# Reading a minibinder's interface with an MmcQ-like protein

Our starting design is a 66-residue minibinder that rests its opening loop and second helix against an MmcQ-like protein from Alteromonadales. Every structure and effect reported here comes from computed prediction, not measurement.

Target sequence: MNYEELKAYLLAKPFATLDFPFGDDVSVFKVKNKMFALVGTRNNVMMINLKCDPDEAAALCDIYSAITPGYHMDKKHWISLYFDGSVADSETMRLIDNSFNLVISKLSKKEQLSIRLLNHVT

Starting design: QPEDSFAITYEEFIELMREKNYQYGQLLAAAEAAGDEEELENLKDQFEDYQVIALEMYLEYLRRQQ

In the binder's loop, Ser5 hydrogen-bonds to the target's backbone, while Phe6 sits among target Val26, Leu38, Gly40, Met47, Tyr71 and His72. From the second helix, Tyr50, Ile53 and Met57 gather around target Phe22, and Asp45 and Asp49 form salt bridges with target Lys34.

Each candidate is made from, and compared with, the parent sequence, meaning the best design so far. Residues belong to the binder unless marked as the target's.

## Methionine in place of Tyr50, arginine in place of Glu56

Tyr50 lies against target Pro21, Phe22 and Met35 and hydrogen-bonds to target Lys30; Glu56 meets target His72. True or false: these mutations weaken binding?

True, predicted binding weakens, and no reliable placement emerges. Losing tyrosine's ring and hydroxyl could be responsible, as could the charge reversal.

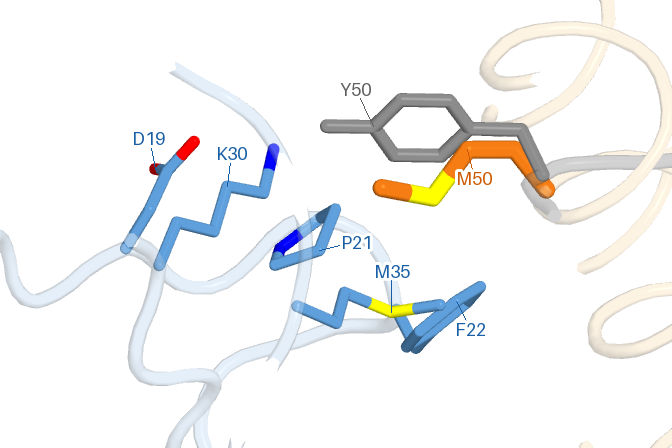
Methionine (orange) in place of Tyr50 (gray), with target Pro21, Phe22, Lys30 and Met35 (blue). In every panel, a dashed line is a polar contact in that particular model; the text follows the consensus of the predictions, so the two can differ.

## Leucine in place of Phe47, glutamate in place of Val52

On the second helix, Phe47 has no consistent target contact and Val52 only grazes target His72. Would you expect these mutations to help?

Yes, they are predicted to help, and both enter the parent sequence. Neither new side chain holds the target. Ala54 now meets target Phe22 while Asp49 leaves target Met35, so the helix may settle differently.

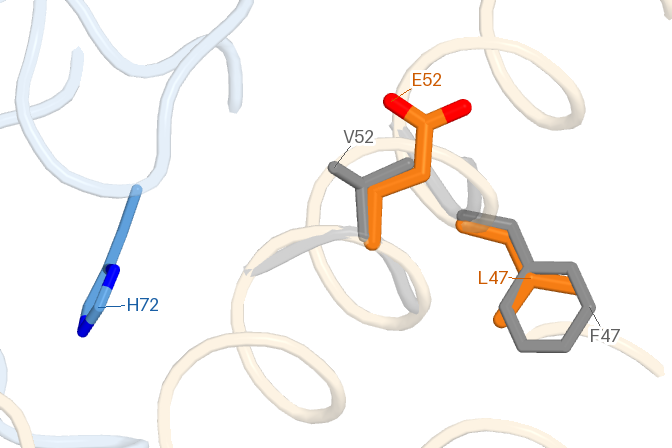
Glutamate in place of Val52 and leucine in place of Phe47, with target His72.

## Leucine in place of both Tyr50 and Glu56

Tyr50 spans the nonpolar patch around target Phe22 and reaches target Lys30, while Glu56 rests on target His72. Your verdict on two leucines?

Detrimental, by prediction. Leu56 still touches target His72, and Leu50 keeps target Pro21 and Phe22 but loses Met35 and the Lys30 hydrogen bond. Ile8 and Met57 also lose contacts. Nonpolar character alone probably cannot replace tyrosine's reach and hydroxyl.

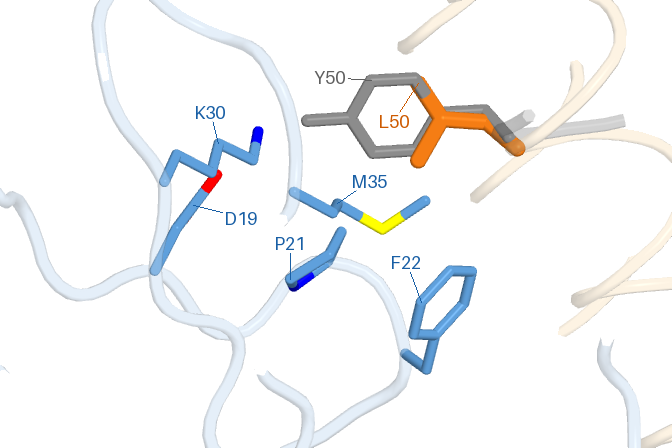
Leucine in place of Tyr50, with target Pro21, Phe22, Lys30 and Met35.

## Glutamate in place of Ser5, methionine of Glu38, asparagine of Asp45, glycine of Ala54

Ser5 bonds to the backbone of target Asp25 and Thr41. Glu38 touches target Ser108, Asp45 now just brushes target Lys34, and Ala54 meets target Phe22. Might you tell me whether this makes a weaker binder?

Yes, a far weaker one in the prediction, with no dependable placement. Glutamate may not fit serine's niche, and glycine may loosen the helix, but we cannot separate the four effects.

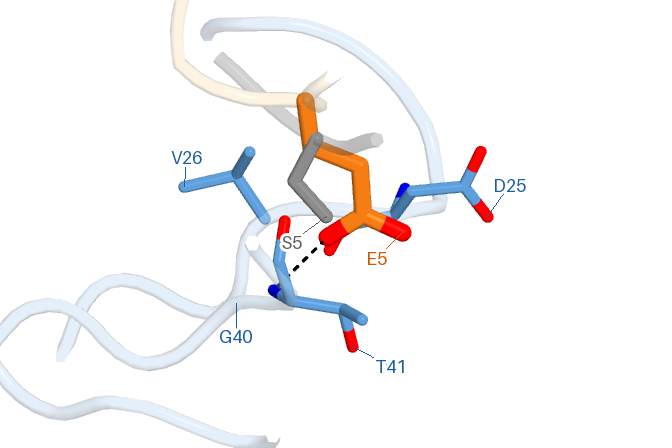
Glutamate in place of Ser5, with target Asp25, Val26, Gly40 and Thr41.

## Tyrosine in place of Asp4, lysine in place of Asp45

Asp4 lies against target Arg42 and bonds to the backbone of target Asn43; Asp45 skims target Lys34. Do these mutations affect binding at all?

Yes, they greatly weaken predicted binding, leaving the binder's position uncertain. Both remove acids near positive target residues, and Lys45 may add repulsion.

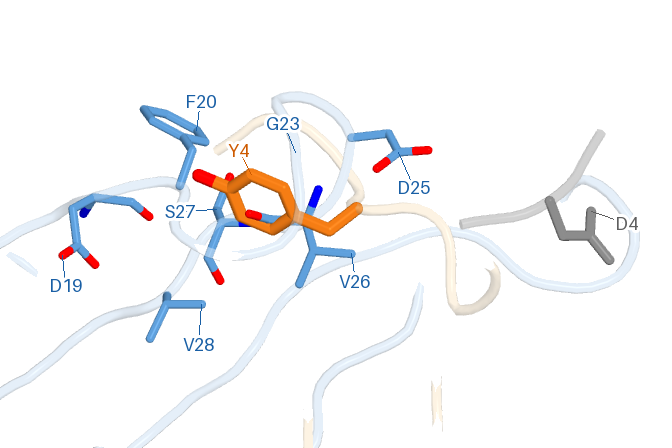
Tyrosine in place of Asp4, overlaid on the parent's pose, with target Asp19, Phe20, Asp25 and Val26.

## Asparagine in place of Asp4, tyrosine in place of Leu55

Asp4 contacts target Arg42 and Asn43, whereas Leu55, on the second helix, has no regular target partner. True or false: this pair weakens binding?

False, predicted binding strengthens, and both join the parent sequence. Asn4 only grazes target Thr41 and Arg42, and Tyr55 makes no lasting contact. Glu38 gains a bond to the backbone of target Lys109 while Ile8 eases off target Phe22. These contacts do not clearly explain the gain.

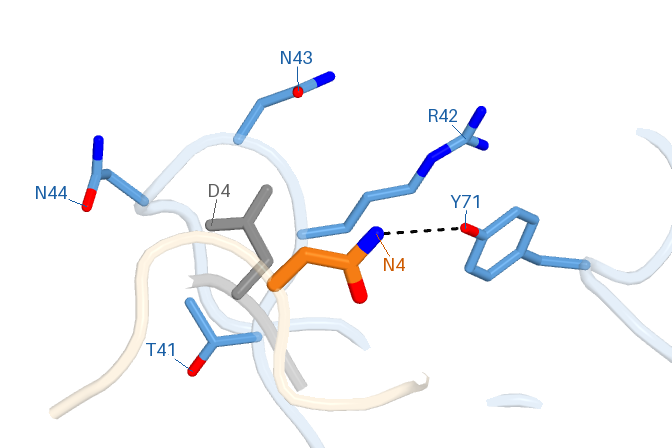
Asparagine in place of Asp4, with target Thr41, Arg42 and Asn43.

## Methionine in place of Phe6, leucine in place of Asn42

Phe6 nestles against target Val26, Gly40 and Met47. Asn42, on the second helix, brushes target Lys34, Leu107 and Glu111. Should these mutations help the binder engage?

No, they are expected to hinder it. Leu42 reaches target Ser108. Met6 touches target Val26, Leu38, Tyr71 and His72 but gives up Gly40 and Met47, suggesting that a flexible chain fills this site less well than a ring.

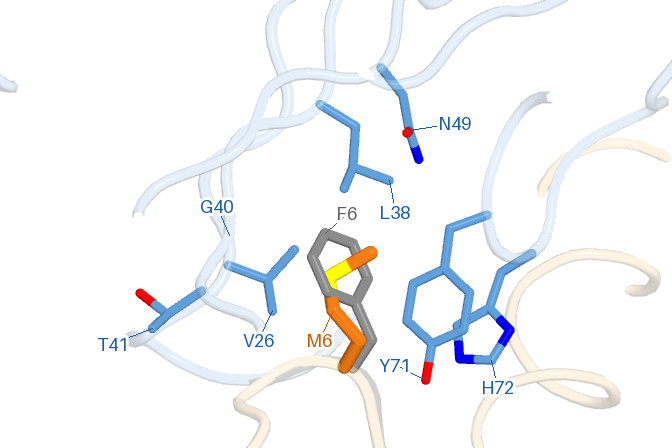
Methionine in place of Phe6, with target Val26, Leu38, Tyr71 and His72.

## Methionine in place of Leu28, aspartate in place of Asn42

Leu28, in the first helix, has no stable target contact, and Asn42 sits lightly by target Lys34. What is the verdict?

Neutral, as computed, so the parent sequence stays. Met28 remains uninvolved and Asp42 forms a salt bridge with target Lys34. Glu38 loses its bond to target Lys109, perhaps cancelling any benefit.

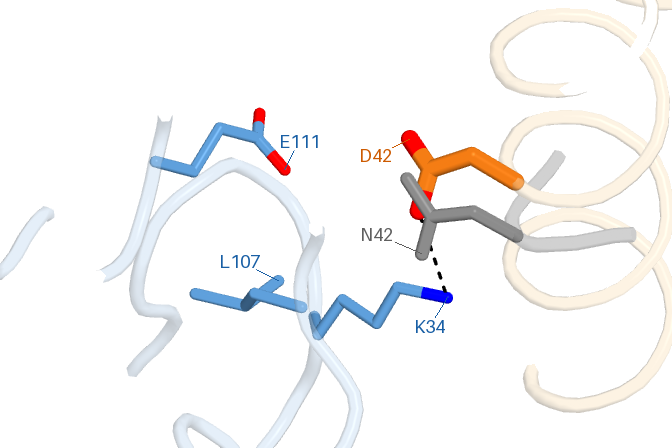
Aspartate in place of Asn42, with target Lys34, Leu107 and Glu111.

## Serine in place of Glu3, leucine of Phe6, tryptophan of Ile8, leucine of Glu60

Glu3 pairs backbone to backbone with target Asn43 and Asn44, and Phe6 sits against target Val26, Gly40 and Met47. Ile8 and Glu60 graze target Phe22 and Tyr71, respectively. Could you tell me whether binding weakens?

Yes, predicted binding is far weaker, with no settled arrangement. Three mutations in one loop may disrupt its fit, though none is isolated.

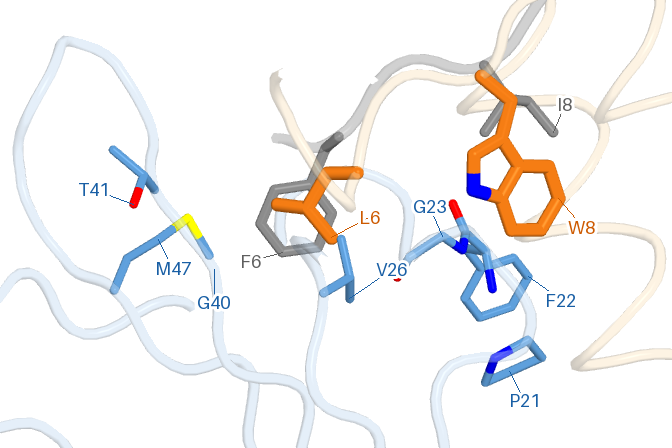
Leucine in place of Phe6 and tryptophan in place of Ile8, overlaid on the parent's pose, with target Phe22, Val26 and Met47.

## Methionine in place of Ile8, tryptophan in place of Ala54

Ile8 skims target Phe22, and Ala54 sits directly against it. Does this pair do anything to binding?

Yes, it sharply weakens modelled binding, and no trustworthy placement remains. Tryptophan probably needs more room than alanine's methyl group occupies.

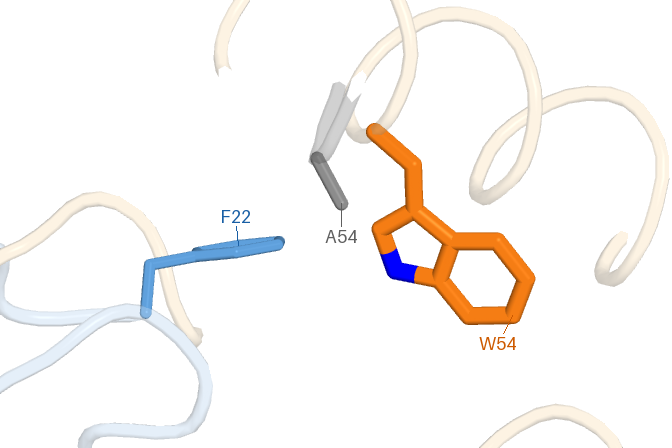
Tryptophan in place of Ala54, overlaid on the parent's pose, with target Phe22.

## Tyrosine in place of Asn4, threonine of Phe6, lysine of Tyr50, tyrosine of Ile53

Asn4 brushes target Thr41 and Arg42, Phe6 covers target Val26, and Tyr50 and Ile53 both press on target Phe22. True or false: this candidate binds more weakly?

True, far more weakly by prediction, and it cannot be placed with confidence. A likely reason is that both nonpolar patches are disturbed at once.

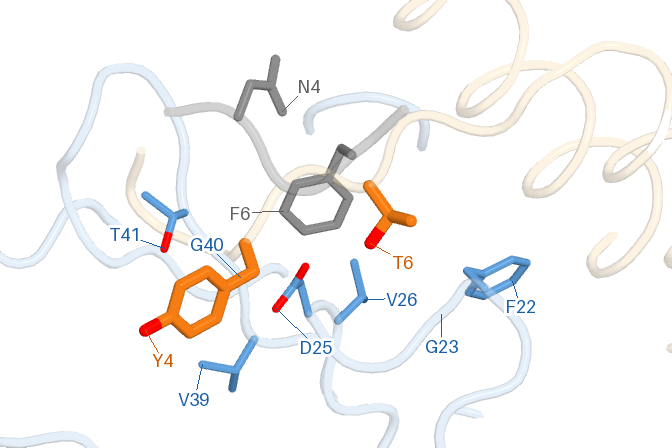
Threonine in place of Phe6 and tyrosine in place of Asn4, overlaid on the parent's pose, with target Asp25, Val26 and Thr41.

## Glutamate in place of Asn42, aspartate in place of Glu60

Asn42 lightly touches target Lys34, Leu107 and Glu111, as Glu60 does target Tyr71. Would you expect these acids to help?

No, predicted engagement suffers greatly. Yet Glu42 meets target Lys34, and Asp60 bonds to target Tyr71 and touches target His72. Glu38 does lose its bond to target Lys109, but so it did in the neutral candidate, leaving this large drop unexplained.

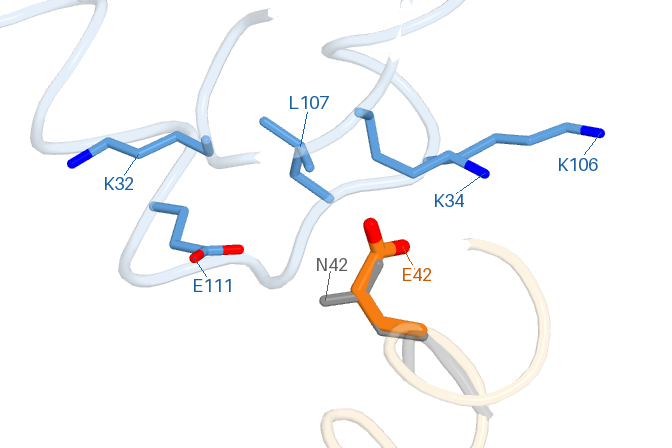
Glutamate in place of Asn42, with target Lys34, Leu107 and Glu111.

## Aspartate in place of both Asn4 and Glu38

Asn4 grazes target Thr41 and Arg42; Glu38 rests on target Ser108 and bonds to the backbone of target Lys109. Verdict on two aspartates?

Detrimental, in the prediction. Asp4 recovers its contacts with target Arg42, Asn43 and Asn44, but Asp38 loses hold of the target, plausibly because it is shorter. Reversing the earlier mutation at position 4 may also cost something.

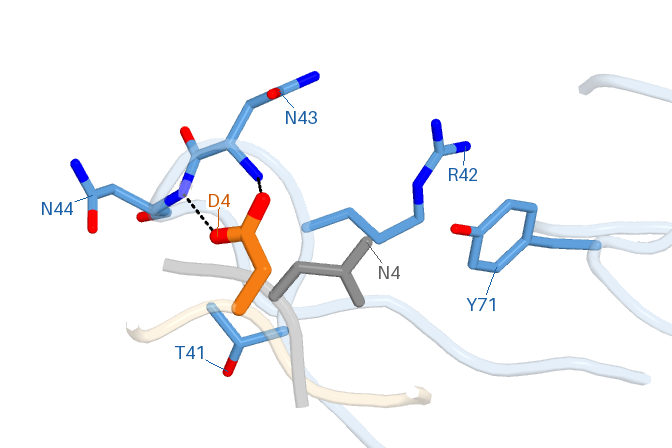
Aspartate in place of Asn4, with target Arg42, Asn43 and Asn44.

## Leucine in place of Phe6, valine in place of Glu60

Phe6 contacts target Val26, Gly40 and Met47, and Glu60 just reaches target Tyr71. Might you tell me if this gives a weaker binder?

Yes, it is predicted to be much weaker. Leu6 keeps target Val26 and Met47 but not Gly40, Val60 finds no partner, and Ile53 leaves target Met73. Leucine may underfill the ring's space.

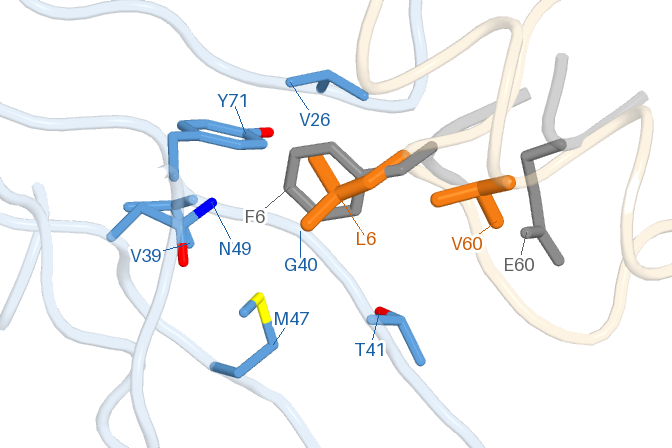
Leucine in place of Phe6 and valine in place of Glu60, with target Val26, Gly40, Met47 and Tyr71.

## Leucine in place of Phe6, phenylalanine in place of Leu16

Phe6 lies over target Val26, Gly40 and Met47, while Leu16, in the first helix, touches target Phe22. Does exchanging these side chains do anything?

Yes, computed binding falls steeply. Phe16 adds target Pro21, and Leu6 reaches target Tyr71 and His72 but again misses Gly40. A ring elsewhere apparently does not compensate.

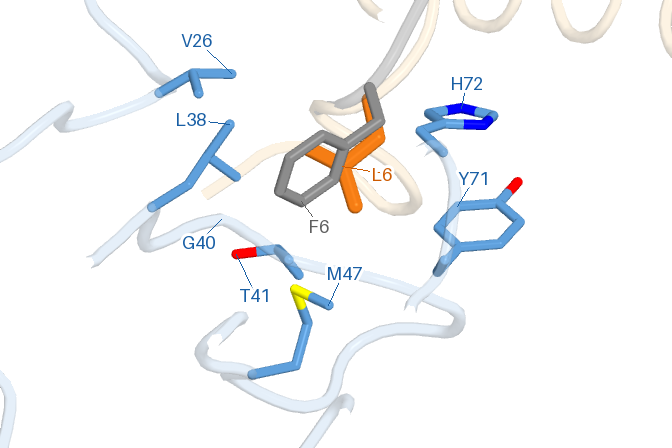
Leucine in place of Phe6, with target Val26, Gly40, Met47 and Tyr71.

## Glutamine in place of Glu12, leucine of Ile14, leucine of Asn42, glycine of Glu48

Among these helical residues, only Asn42 reaches the target, brushing its Lys34, Leu107 and Glu111. True or false: these mutations weaken binding?

False, predicted binding is stronger, and all four pass into the parent sequence. Leu42 settles against target Ser108, while the others make no steady contact. Glu38 loses its bond to target Lys109, but Glu39 no longer lies close to target Glu111, possibly easing repulsion. Leu42 also appeared in a losing candidate, with Met6, so we cannot credit it alone.

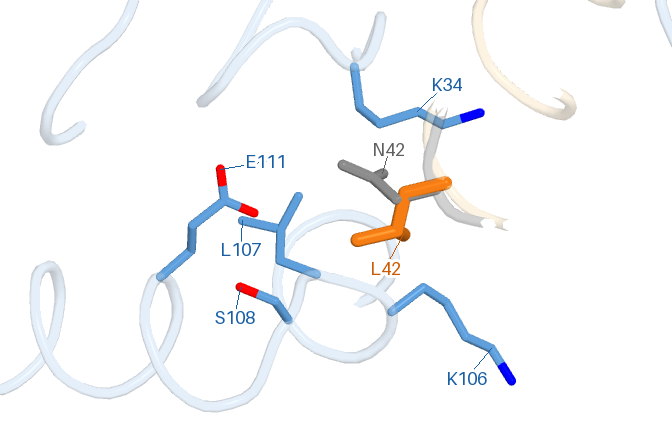
Leucine in place of Asn42, with target Lys34, Ser108 and Glu111.

## Leucine in place of Phe6, phenylalanine in place of Ile8

Phe6 now touches target Val26, Gly40, Met47, Tyr71 and His72, and Ile8 skims target Phe22. Would you expect moving the ring along the loop to help?

No, it is predicted to hinder engagement severely. Phe8 rests on target Phe22, but Leu6 loses target Gly40. Hydrogen bonds from Glu3 to target Asn43 and Asn44, and from Asn4 to target Tyr71, also disappear, suggesting a displaced loop.

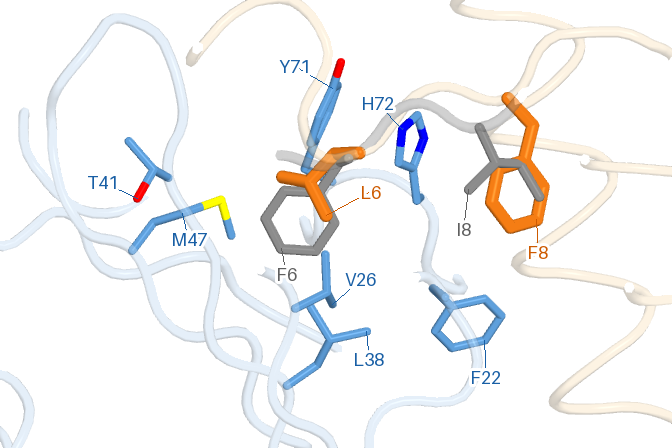
Leucine in place of Phe6 and phenylalanine in place of Ile8, with target Phe22, Val26 and Met47.

## What this target wants from a binder

The best design overall: QPENSFAITYEQFLELMREKNYQYGQLLAAAEAAGDEEELELLKDQLGDYQEIAYEMYLEYLRRQQ

It carries Asn4, Gln12, Leu14, Leu42, Leu47, Gly48, Glu52 and Tyr55. Its predicted binding is far better than the starting design's, and its interface is confidently modelled.

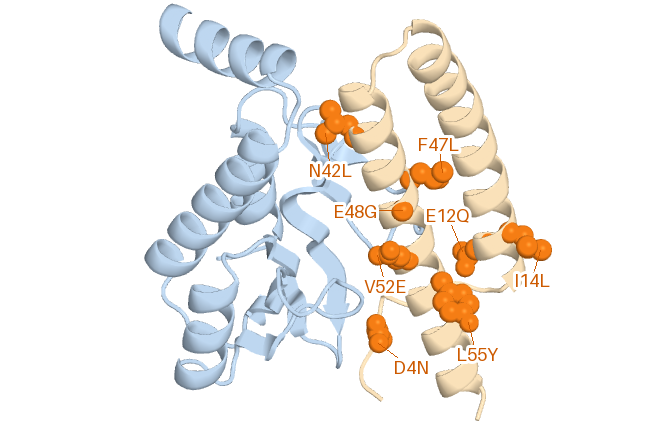
The final complex, with the target pale blue, the binder pale orange and side chains that differ from the start as orange spheres.

Most retained mutations make no steady target contact, and none was tried alone, so these lessons are inferences.

In the loop, the predictions favor phenylalanine at position 6, covering target Val26, Gly40 and Met47; every candidate replacing it fares worse. Beside it, they favor a small hydrogen-bonding Ser5 and backbone pairing through Glu3.

On the second helix, they favor nonpolar packing around target Phe22: Tyr50 with its hydroxyl reaching target Lys30, Ile53, a small Ala54 and Met57, supported by Leu16 from the first helix. At the edges, the favored design keeps Asp45 and Asp49 by target Lys34, Glu38 by target Ser108 and Glu60 by target Tyr71.

The predictions argue against losing either ring at positions 6 and 50, adding bulk at 54, placing positive charge at 45, or shortening the glutamates at 38 and 60. They favor preserving the fit of both nonpolar patches over adding contacts at the rim.